Engineer: The target is a HutD family protein from Brevibacterium, and the site is mostly loops, with some strand and helix residues alongside. The binder is a nanobody.

Target sequence: MRVITSFDDLEPVPWANGAGETTELVSLTESQNLTPSRLRWRLSIARLDRPAAFSPLPGLARTFLPIGAEVVLEIDGQVHRVAHAEPQRFRGDQIVSLLELGAPCFALNLMVESDDGAESEHVGLEMSTRNTGSDLFAVTLESGAGYPRFQVLELEESDVLPDHLDVAILR

Starting nanobody: QLQLVESGGGLVQAGGSMRLSCAASGSNDDDVFGWHRQAPGKQRELVAAISRRGTLYDDSVKGRFTISRDNTKNTVYLQMNSLKVEDTAVYYCARYSLSDFPPDYWGQGTQVTVSS

Predicted structure:
Amino acid sequence: MRVITSFDDLEPVPWANGAGETTELVSLTESQNLTPSRLRWRLSIARLDRPAAFSPLPGLARTFLPIGAEVVLEIDGQVHRVAHAEPQRFRGDQIVSLLELGAPCFALNLMVESDDGAESEHVGLEMSTRNTGSDLFAVTLESGAGYPRFQVLELEESDVLPDHLDVAILR
Amino acid sequence: QLQLVESGGGLVQAGGSMRLSCAASGSNDDDVFGWHRQAPGKQRELVAAISRRGTLYDDSVKGRFTISRDNTKNTVYLQMNSLKVEDTAVYYCARYSLSDFPPDYWGQGTQVTVSS
């Protein structure tokens, strides 16, 4: 498996309100080079220290994956309890807030440029224990099996994920 | 370096129109911009946002306000029509650097006052 990017090698950007910071793993521009046949996507790690409103990002579909704690989101007035490693999906034109978090934790975030007509061009983020042979990348969620946490690994058809390696899959 | 400078505010009669401008020097095409407003004694609130792929409007301004962007001039606009007294506020341009959370840059603000 080829290493695309490593969280520990990157500089986080603090939020203006002090409620956390974001580390960009893959930019929209980088995603276009990595997967030229797909709509552009962005992958990031947020460190969540306290409640905050989400940025309005119209035209982006979002997947939010909390790591290390349960969180409570409000999405267009509806309350969603989201467990550790449970993907929560929403549109960037929805009003979203982080209302509660059980403890300071991380979130893996996927943003995909939305094209209302072309679902097959969208990269998706899913929990999985195996490479299906057509998956694009794995993202490590914790250190394990000789891999650091939050590392983006390119998957080839024959690659086998180690036992005891917790990953999210980009497909 | 990104700088946000608002202009175009002032006094206008109810039912009138006004266009705000935000010069966003140092921006790129993937930046997301928004207009926020703050009335006296109130919290700053989102009015509209624009990205490469779409727009978002607060319900109180939908159909009356239009956000737009001219990338050749690095300028974000807010066209305000059918203005109401309750639209009176300081209006701020903001950038969201594809972070998950609040804007990382704010302008200084421009006053809009709507008289009856």
């Amino acid at each position: 498996m080829r290493v695309i990017t490593s969280f520990d090698d990157l500089e986080p950007v603090p939020w203006a309100n002090g409620a956390g910071e974001t580390t960009e793993l893959v930019s929209l521009t980088e995603s276009q080079n990595l997967t030229p046949s797909r709509l552009r996507w962005r992958l990031s790690i947020a460190r969540l220290d306290r409640p905050a409103a989400f940025s309005p990002l119209p035209g982006l579909a979002r997947t939010f994956l909390p790591i290390g704690a349960e969180v409570v989101l409000e999405i267009d007035g509806q309350v969603h309890r989201v467990a550790h490693a449970e993907p929560q999906r929403f549109r960037g034109d929805q009003i979203v807030s982080l209302l509660e978090l059980g403890a300071p934790c991380f979130a893996l975030n996927l943003m995909v440029e939305s094209d209302d007509g072309a679902e097959s061009e969208h990269v998706g983020l899913e929990m999985s224990t195996r490479n299906t042979g057509s998956d694009l990348f794995a993202v490590t969620l914790e250190s394990g099996a000789g891999y650091p946490r939050f590392q983006v690994l390119e998957l080839e058809e024959s690659d086998v994920l180690p036992d005891h390696l917790d990953v999210a899959i980009l497909r | 370096q990104l700088q946000l400078v608002e202009s175009g505010g002032g006094l206008v009669q109810a039912g009138g129109s006004m266009r705000l401008s935000c010069a966003a020097s140092g921006s790129n095409d993937d930046d997301v911009f928004g207009w926020h407003r703050q009335a006296p004694g109130k919290q700053r609130e989102l009015v509209a946002a624009i990205s490469r792929r779409g727009t978002l409007y607060d319900d109180s301004v939908k159909g009356r306000f239009t956000i737009s962007r001219d990338n050749t001039k690095n300028t974000v606009y807010l066209q305000m029509n059918s203005l109401k007294v309750e639209d009176t506020a300081v209006y701020y341009c903001a950038r969201y650097s594809l972070s998950d959370f609040p804007p990382d840059y704010w302008g200084q603000g421009t006053q809009v006052t709507v008289s009856s």

How do they meet?

Analyst: Every structure and outcome here is a computed prediction, not a measurement. Numbering runs sequentially along each chain, without an antibody scheme. The binder's CDR2 covers target Pro56, Pro58 and Gly59, while CDR3 reaches target Trp15, Arg42, Phe54 and Ser55. In CDR1, Asp30 forms a salt bridge with target Arg40.

Engineer: What does Leu56→Asn in the binder's CDR2 do?

Analyst: Predicted stability is about the same, so the starting design remains the incumbent, our best so far. Leucine rests against target Pro56 and Pro58. Asparagine keeps Pro58 and trades Pro56 for Asp93, apparently an even exchange.

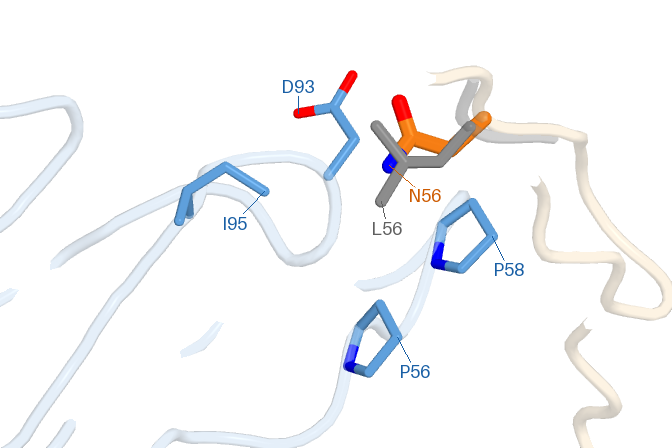
Leu56→Asn, with the old side chain gray, the new one orange, and target Pro56, Pro58, Asp93 and Ile95 blue. Each close-up shows one of several predicted models, with close polar atoms joined by dashes; the text follows the consensus of the predictions, so the two can differ.

Engineer: And Arg52→Ala in CDR2 with Phe101→Pro in CDR3?

Analyst: The pair is predicted to leave stability roughly unchanged, and the incumbent stays. Alanine removes a positive charge near target Arg40. Proline keeps target Trp15, Ala52 and the hydrogen bond to Ser55, but loses Leu48, Ala53 and Phe54. Less repulsion may offset less packing, though the effects cannot be separated.

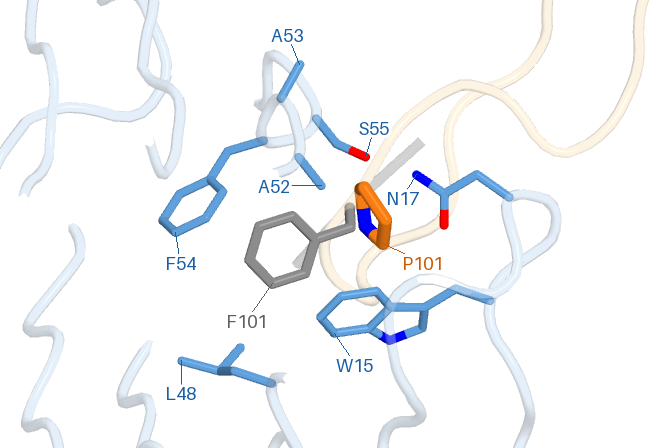
Phe101→Pro beside target Trp15, Ala52, Phe54 and Ser55.

Engineer: How does Ala49→Phe in CDR2 fare?

Analyst: It is predicted to destabilize the complex severely and is dropped. Alanine lies against target Pro56 and Pro58, whereas with phenylalanine the binder cannot be placed reliably. There is probably no room for a ring.

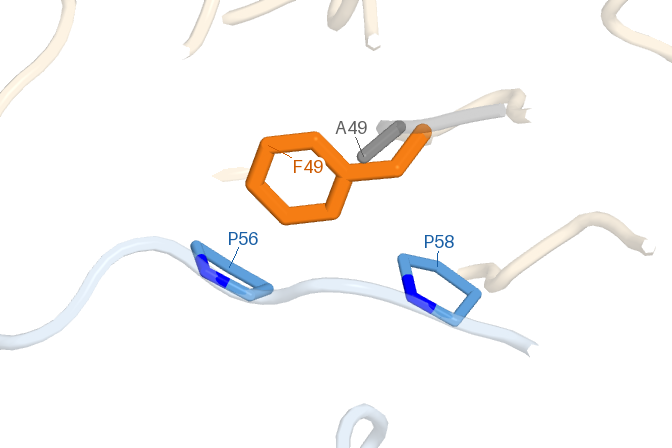
Ala49→Phe with target Pro56 and Pro58.

Engineer: What about Gly54→Asn, also in CDR2?

Analyst: Modelled stability hardly moves, so glycine stays. Asparagine presses on target Pro58 and Gly59, which glycine only grazes. However, binder Arg53 loses packing against target Gly59 and Glu113, which may cancel the benefit.

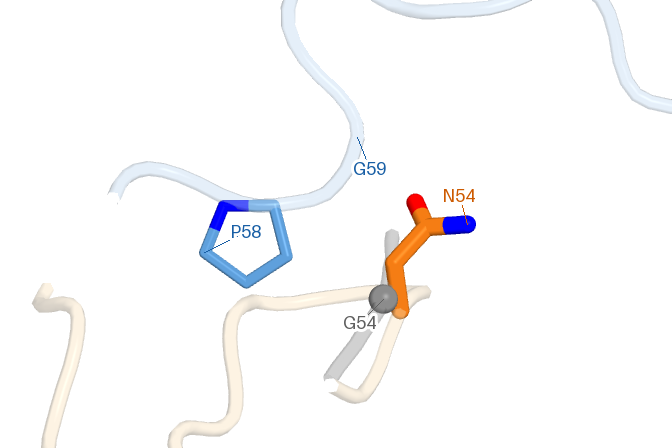
Gly54→Asn near target Pro58 and Gly59.

Engineer: Suppose the edit is Phe101→Leu in CDR3.

Analyst: That candidate is predicted to be about as stable as the incumbent, which stands. Leucine gives up target Leu48 and Ala52 but retains Trp15, Ala53, Phe54 and the backbone hydrogen bond to Ser55. A smaller hydrophobic group seems adequate in this setting.

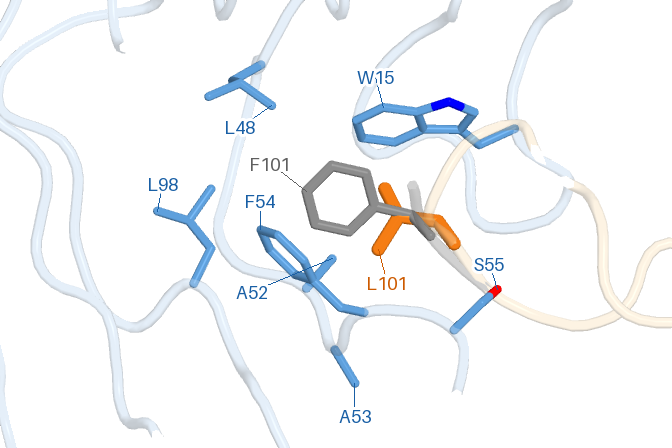
Phe101→Leu among target Trp15, Leu48, Ala53 and Phe54.

Engineer: What happens with Asp100→Leu and Pro103→Phe together in CDR3?

Analyst: No real change in stability is predicted, and neither is kept. Leucine exchanges a salt bridge to target Arg62 and a hydrogen bond to Asn109 for nonpolar contact with Trp15, Ala46, Phe54 and Phe64. Binder Phe103 settles against target Ala16. The added packing may simply replace the lost polar bonds.

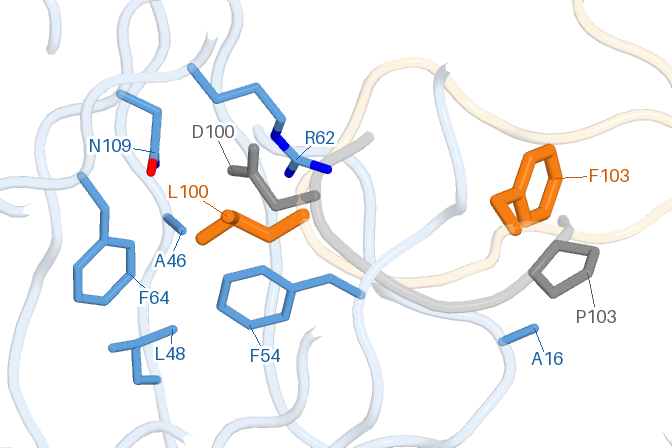
Asp100→Leu and Pro103→Phe with target Ala16, Phe54, Arg62 and Asn109.

Engineer: And Leu56→Tyr in CDR2?

Analyst: This is predicted to stabilize the complex, and the candidate becomes the incumbent. Tyrosine leaves target Pro56, keeps Pro58 and adds Asp93 and Ile95. Asparagine also reaches Asp93 without benefit, so the broad ring and its reach to Ile95 are the likelier explanation.

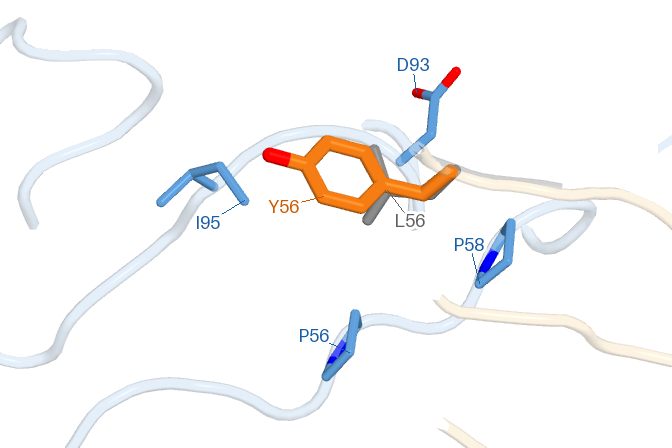
Leu56→Tyr beside target Pro56, Pro58, Asp93 and Ile95.

Engineer: What does Asp100→Gly do in CDR3?

Analyst: Glycine is predicted to stabilize the complex and is carried forward. Aspartate's bonds to target Ser44, Arg62 and Asn109 disappear, leaving the backbone hydrogen bond with Ser55. Contacts alone do not explain the gain. Perhaps stripping water from the carboxylate costs more than its bonds repay, or glycine lets the loop relax.

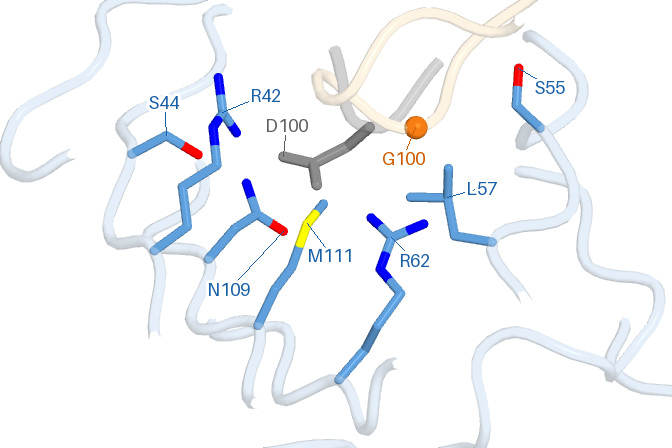
Asp100→Gly with target Ser44, Ser55, Arg62 and Asn109.

Engineer: How about Thr55→Leu in CDR2 plus Tyr96→Ile in CDR3?

Analyst: Together they are predicted to stabilize the complex, so both join the incumbent. Binder residue 55 only skims target Pro58 either way. Isoleucine sits more lightly than tyrosine against target Ser55 and Pro56, while binder Tyr56 picks up Pro56. The fit may shift favorably, but neither edit can take sole credit.

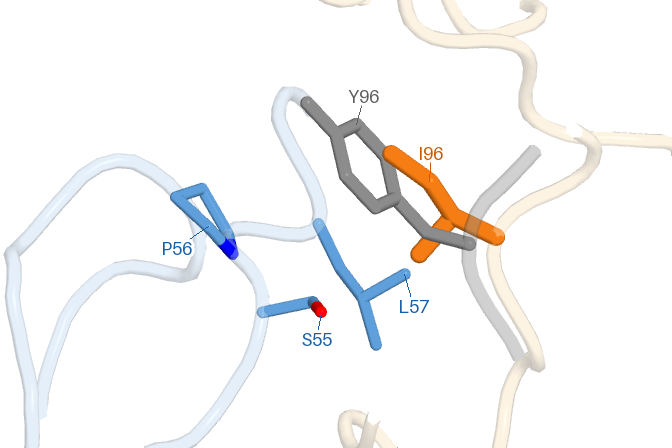
Tyr96→Ile near target Ser55, Pro56 and Leu57.

Engineer: Then Leu55→Val in CDR2?

Analyst: Predicted stability is level, and leucine stays. Both side chains merely brush target Pro58, so the interface probably has little means of telling them apart.

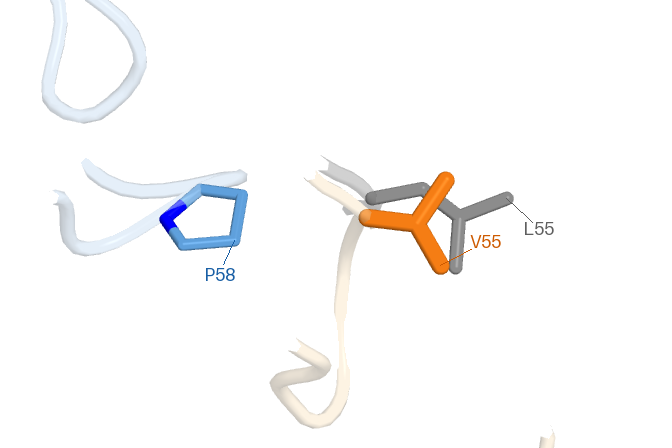
Leu55→Val beside target Pro58.

Engineer: What of Arg53→Asn in CDR2 with Pro103→Tyr in CDR3?

Analyst: The combination is predicted to destabilize the complex and is set aside. Asparagine preserves the hydrogen bond to target Ser114's backbone but loses the salt bridges to Glu113 and Asp116. Tyrosine, like proline, scarcely meets target Ala16 and Ser55. Losing positive charge beside an acidic patch is the plausible cause, though it is not isolated.

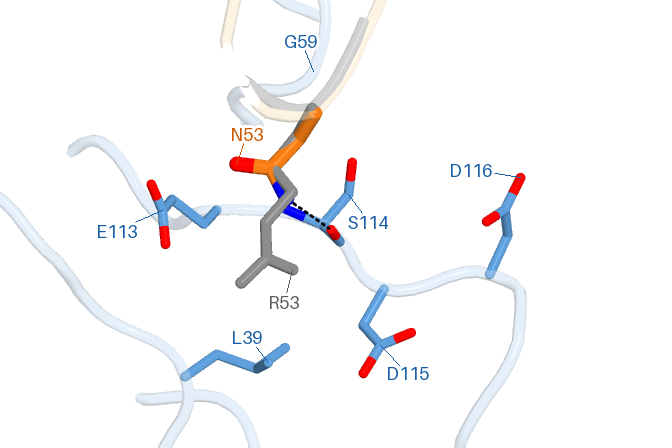
Arg53→Asn with target Gly59, Glu113, Ser114 and Asp116.

Engineer: And Pro102→Ser in CDR3?

Analyst: The edit is predicted to stabilize the complex, giving a new incumbent. Serine largely lets go of target Asn17, and binder Gly100 loses its bond to target Ser55. Meanwhile binder Ile96 gains packing with target Ser55 and Leu57, and binder Leu98 also reaches Leu57. Removing proline's rigid ring may let the loop reseat.

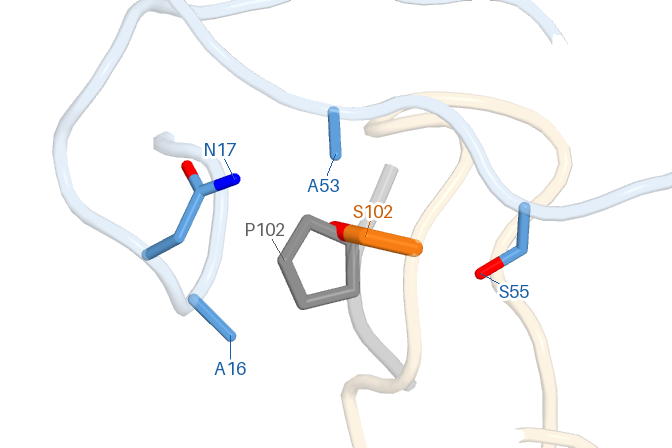
Pro102→Ser near target Asn17, Ala53 and Ser55.

Engineer: What about Ser102→Gly at that position?

Analyst: It is predicted to neither stabilize nor destabilize the complex appreciably, so serine remains. Binder Gly102 and Gly100 make backbone bonds to target Ser55, but the new packing by binder Ile96 and Leu98 goes. The tie suggests that replacing proline matters more than having a hydroxyl.

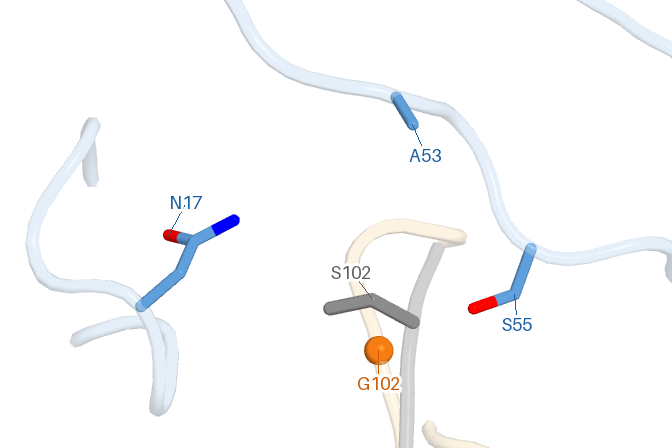
Ser102→Gly with target Asn17, Ala53 and Ser55.

Engineer: How does Asp104→Thr in CDR3 fare?

Analyst: It is predicted to destabilize the complex greatly, and aspartate stays. Aspartate only grazes target Ala16, and threonine has no lasting contact. Yet binder Leu98 loses target Met111, and binder Ser99 loses its backbone bonds to target Trp15 and Thr22. Despite new bonds to target Ser55, the loop seems to lose a shape that aspartate supports.

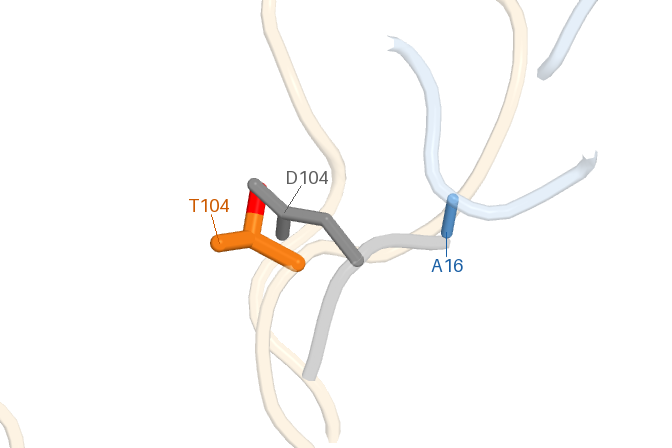
Asp104→Thr beside target Ala16.

Engineer: And Ser97→Phe in CDR3?

Analyst: Strong destabilization is predicted, so the incumbent holds. Serine hardly reaches target Leu57, while phenylalanine lies against Leu28 and Arg42. But binder Leu98 loses target Leu57 and Met111, and Ser99 loses its bond to target Trp15. The ring probably displaces its neighbors.

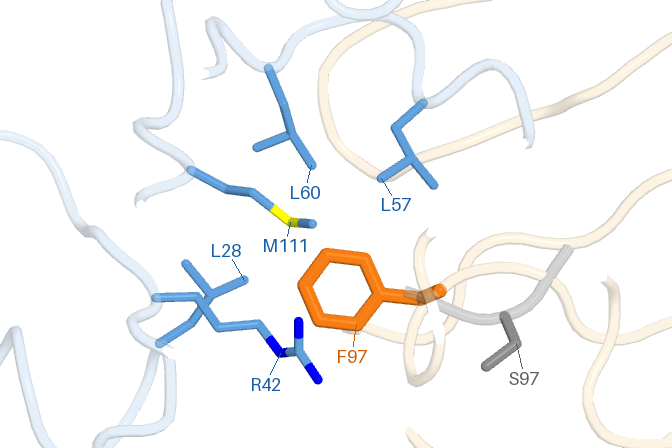
Ser97→Phe among target Leu28, Arg42, Leu57 and Met111.

Engineer: What does Ser97→Gly do?

Analyst: This too is predicted to destabilize the complex sharply and is dropped. Binder Leu98 and Ser99 lose those same interactions, although Ser99 finds others. Bulk cannot explain both results, so serine probably helps hold the loop's conformation.

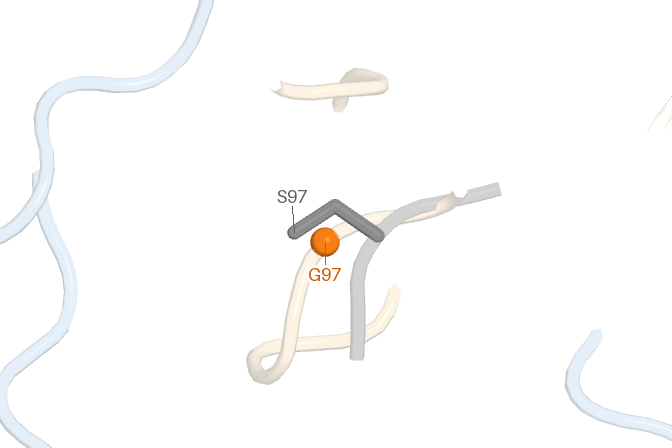
Ser97→Gly, with no target residue close enough to draw.

Engineer: What about Gly54→Tyr in CDR2 with Phe101→Leu in CDR3?

Analyst: The pair is predicted to destabilize the complex heavily, and neither is kept. Tyrosine covers target Pro58 and Gly59 and bonds to Ser114's backbone, but binder Arg53 loses packing and Tyr56 loses target Ile95. Leucine keeps target Trp15 and Phe54 while losing Arg62, Met111 and the Ser55 bond. Its earlier neutrality points toward crowding by tyrosine, but CDR3 has since changed, so either edit could contribute.

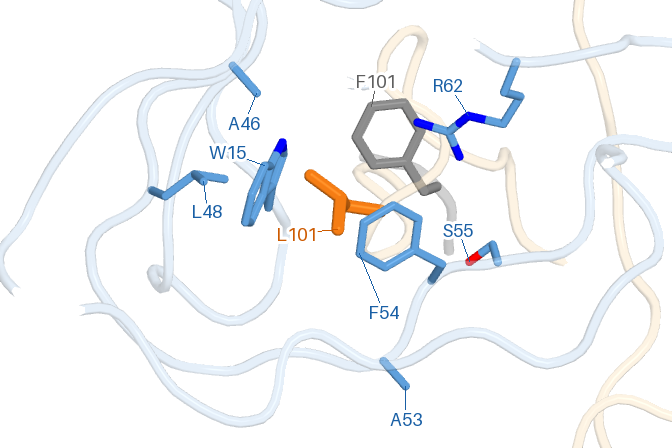
Phe101→Leu with target Trp15, Phe54, Ser55 and Arg62.

Engineer: Which candidate ranks highest overall?

Analyst: The one carrying Thr55→Leu, Leu56→Tyr, Tyr96→Ile, Asp100→Gly and Pro102→Ser. Together these are predicted to stabilize the complex greatly relative to the start, with a confidently modelled interface.

Final sequence: QLQLVESGGGLVQAGGSMRLSCAASGSNDDDVFGWHRQAPGKQRELVAAISRRGLYYDDSVKGRFTISRDNTKNTVYLQMNSLKVEDTAVYYCARISLSGFSPDYWGQGTQVTVSS

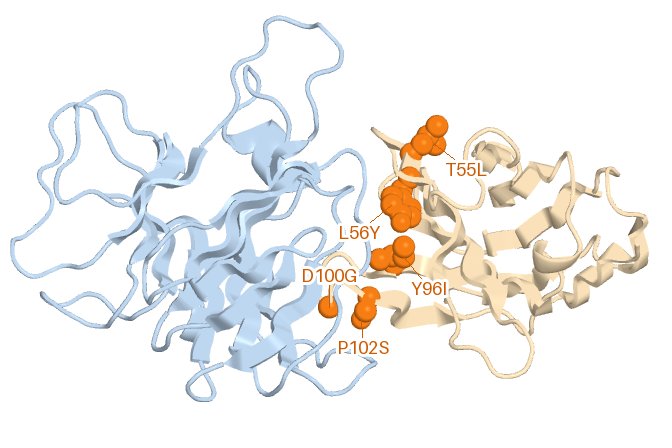
The final complex, with the target pale blue, the binder pale orange and the changed side chains as orange spheres.

Engineer: So what does this target want from a binder?

Analyst: In CDR2, the predictions favor a small residue at 49 and tyrosine at 56 against the target's Pro56 and Pro58, with the ring extending to Ile95. They probably also favor a positive charge at 53, facing target Glu113 and Asp116.

In CDR3, they favor hydrophobic Ile96 and Leu98 against target Leu57, Ser99 bonding to target Trp15 and Thr22, and a hydrophobic residue at 101 against target Trp15 and Phe54. Loop shape appears to matter as well: glycine at 100, serine or glycine at 102, and Ser97 and Asp104 retained despite their scant contact. Avoid bulk at 49, and be wary of edits that add contacts of their own while unseating binder Leu98 and Ser99.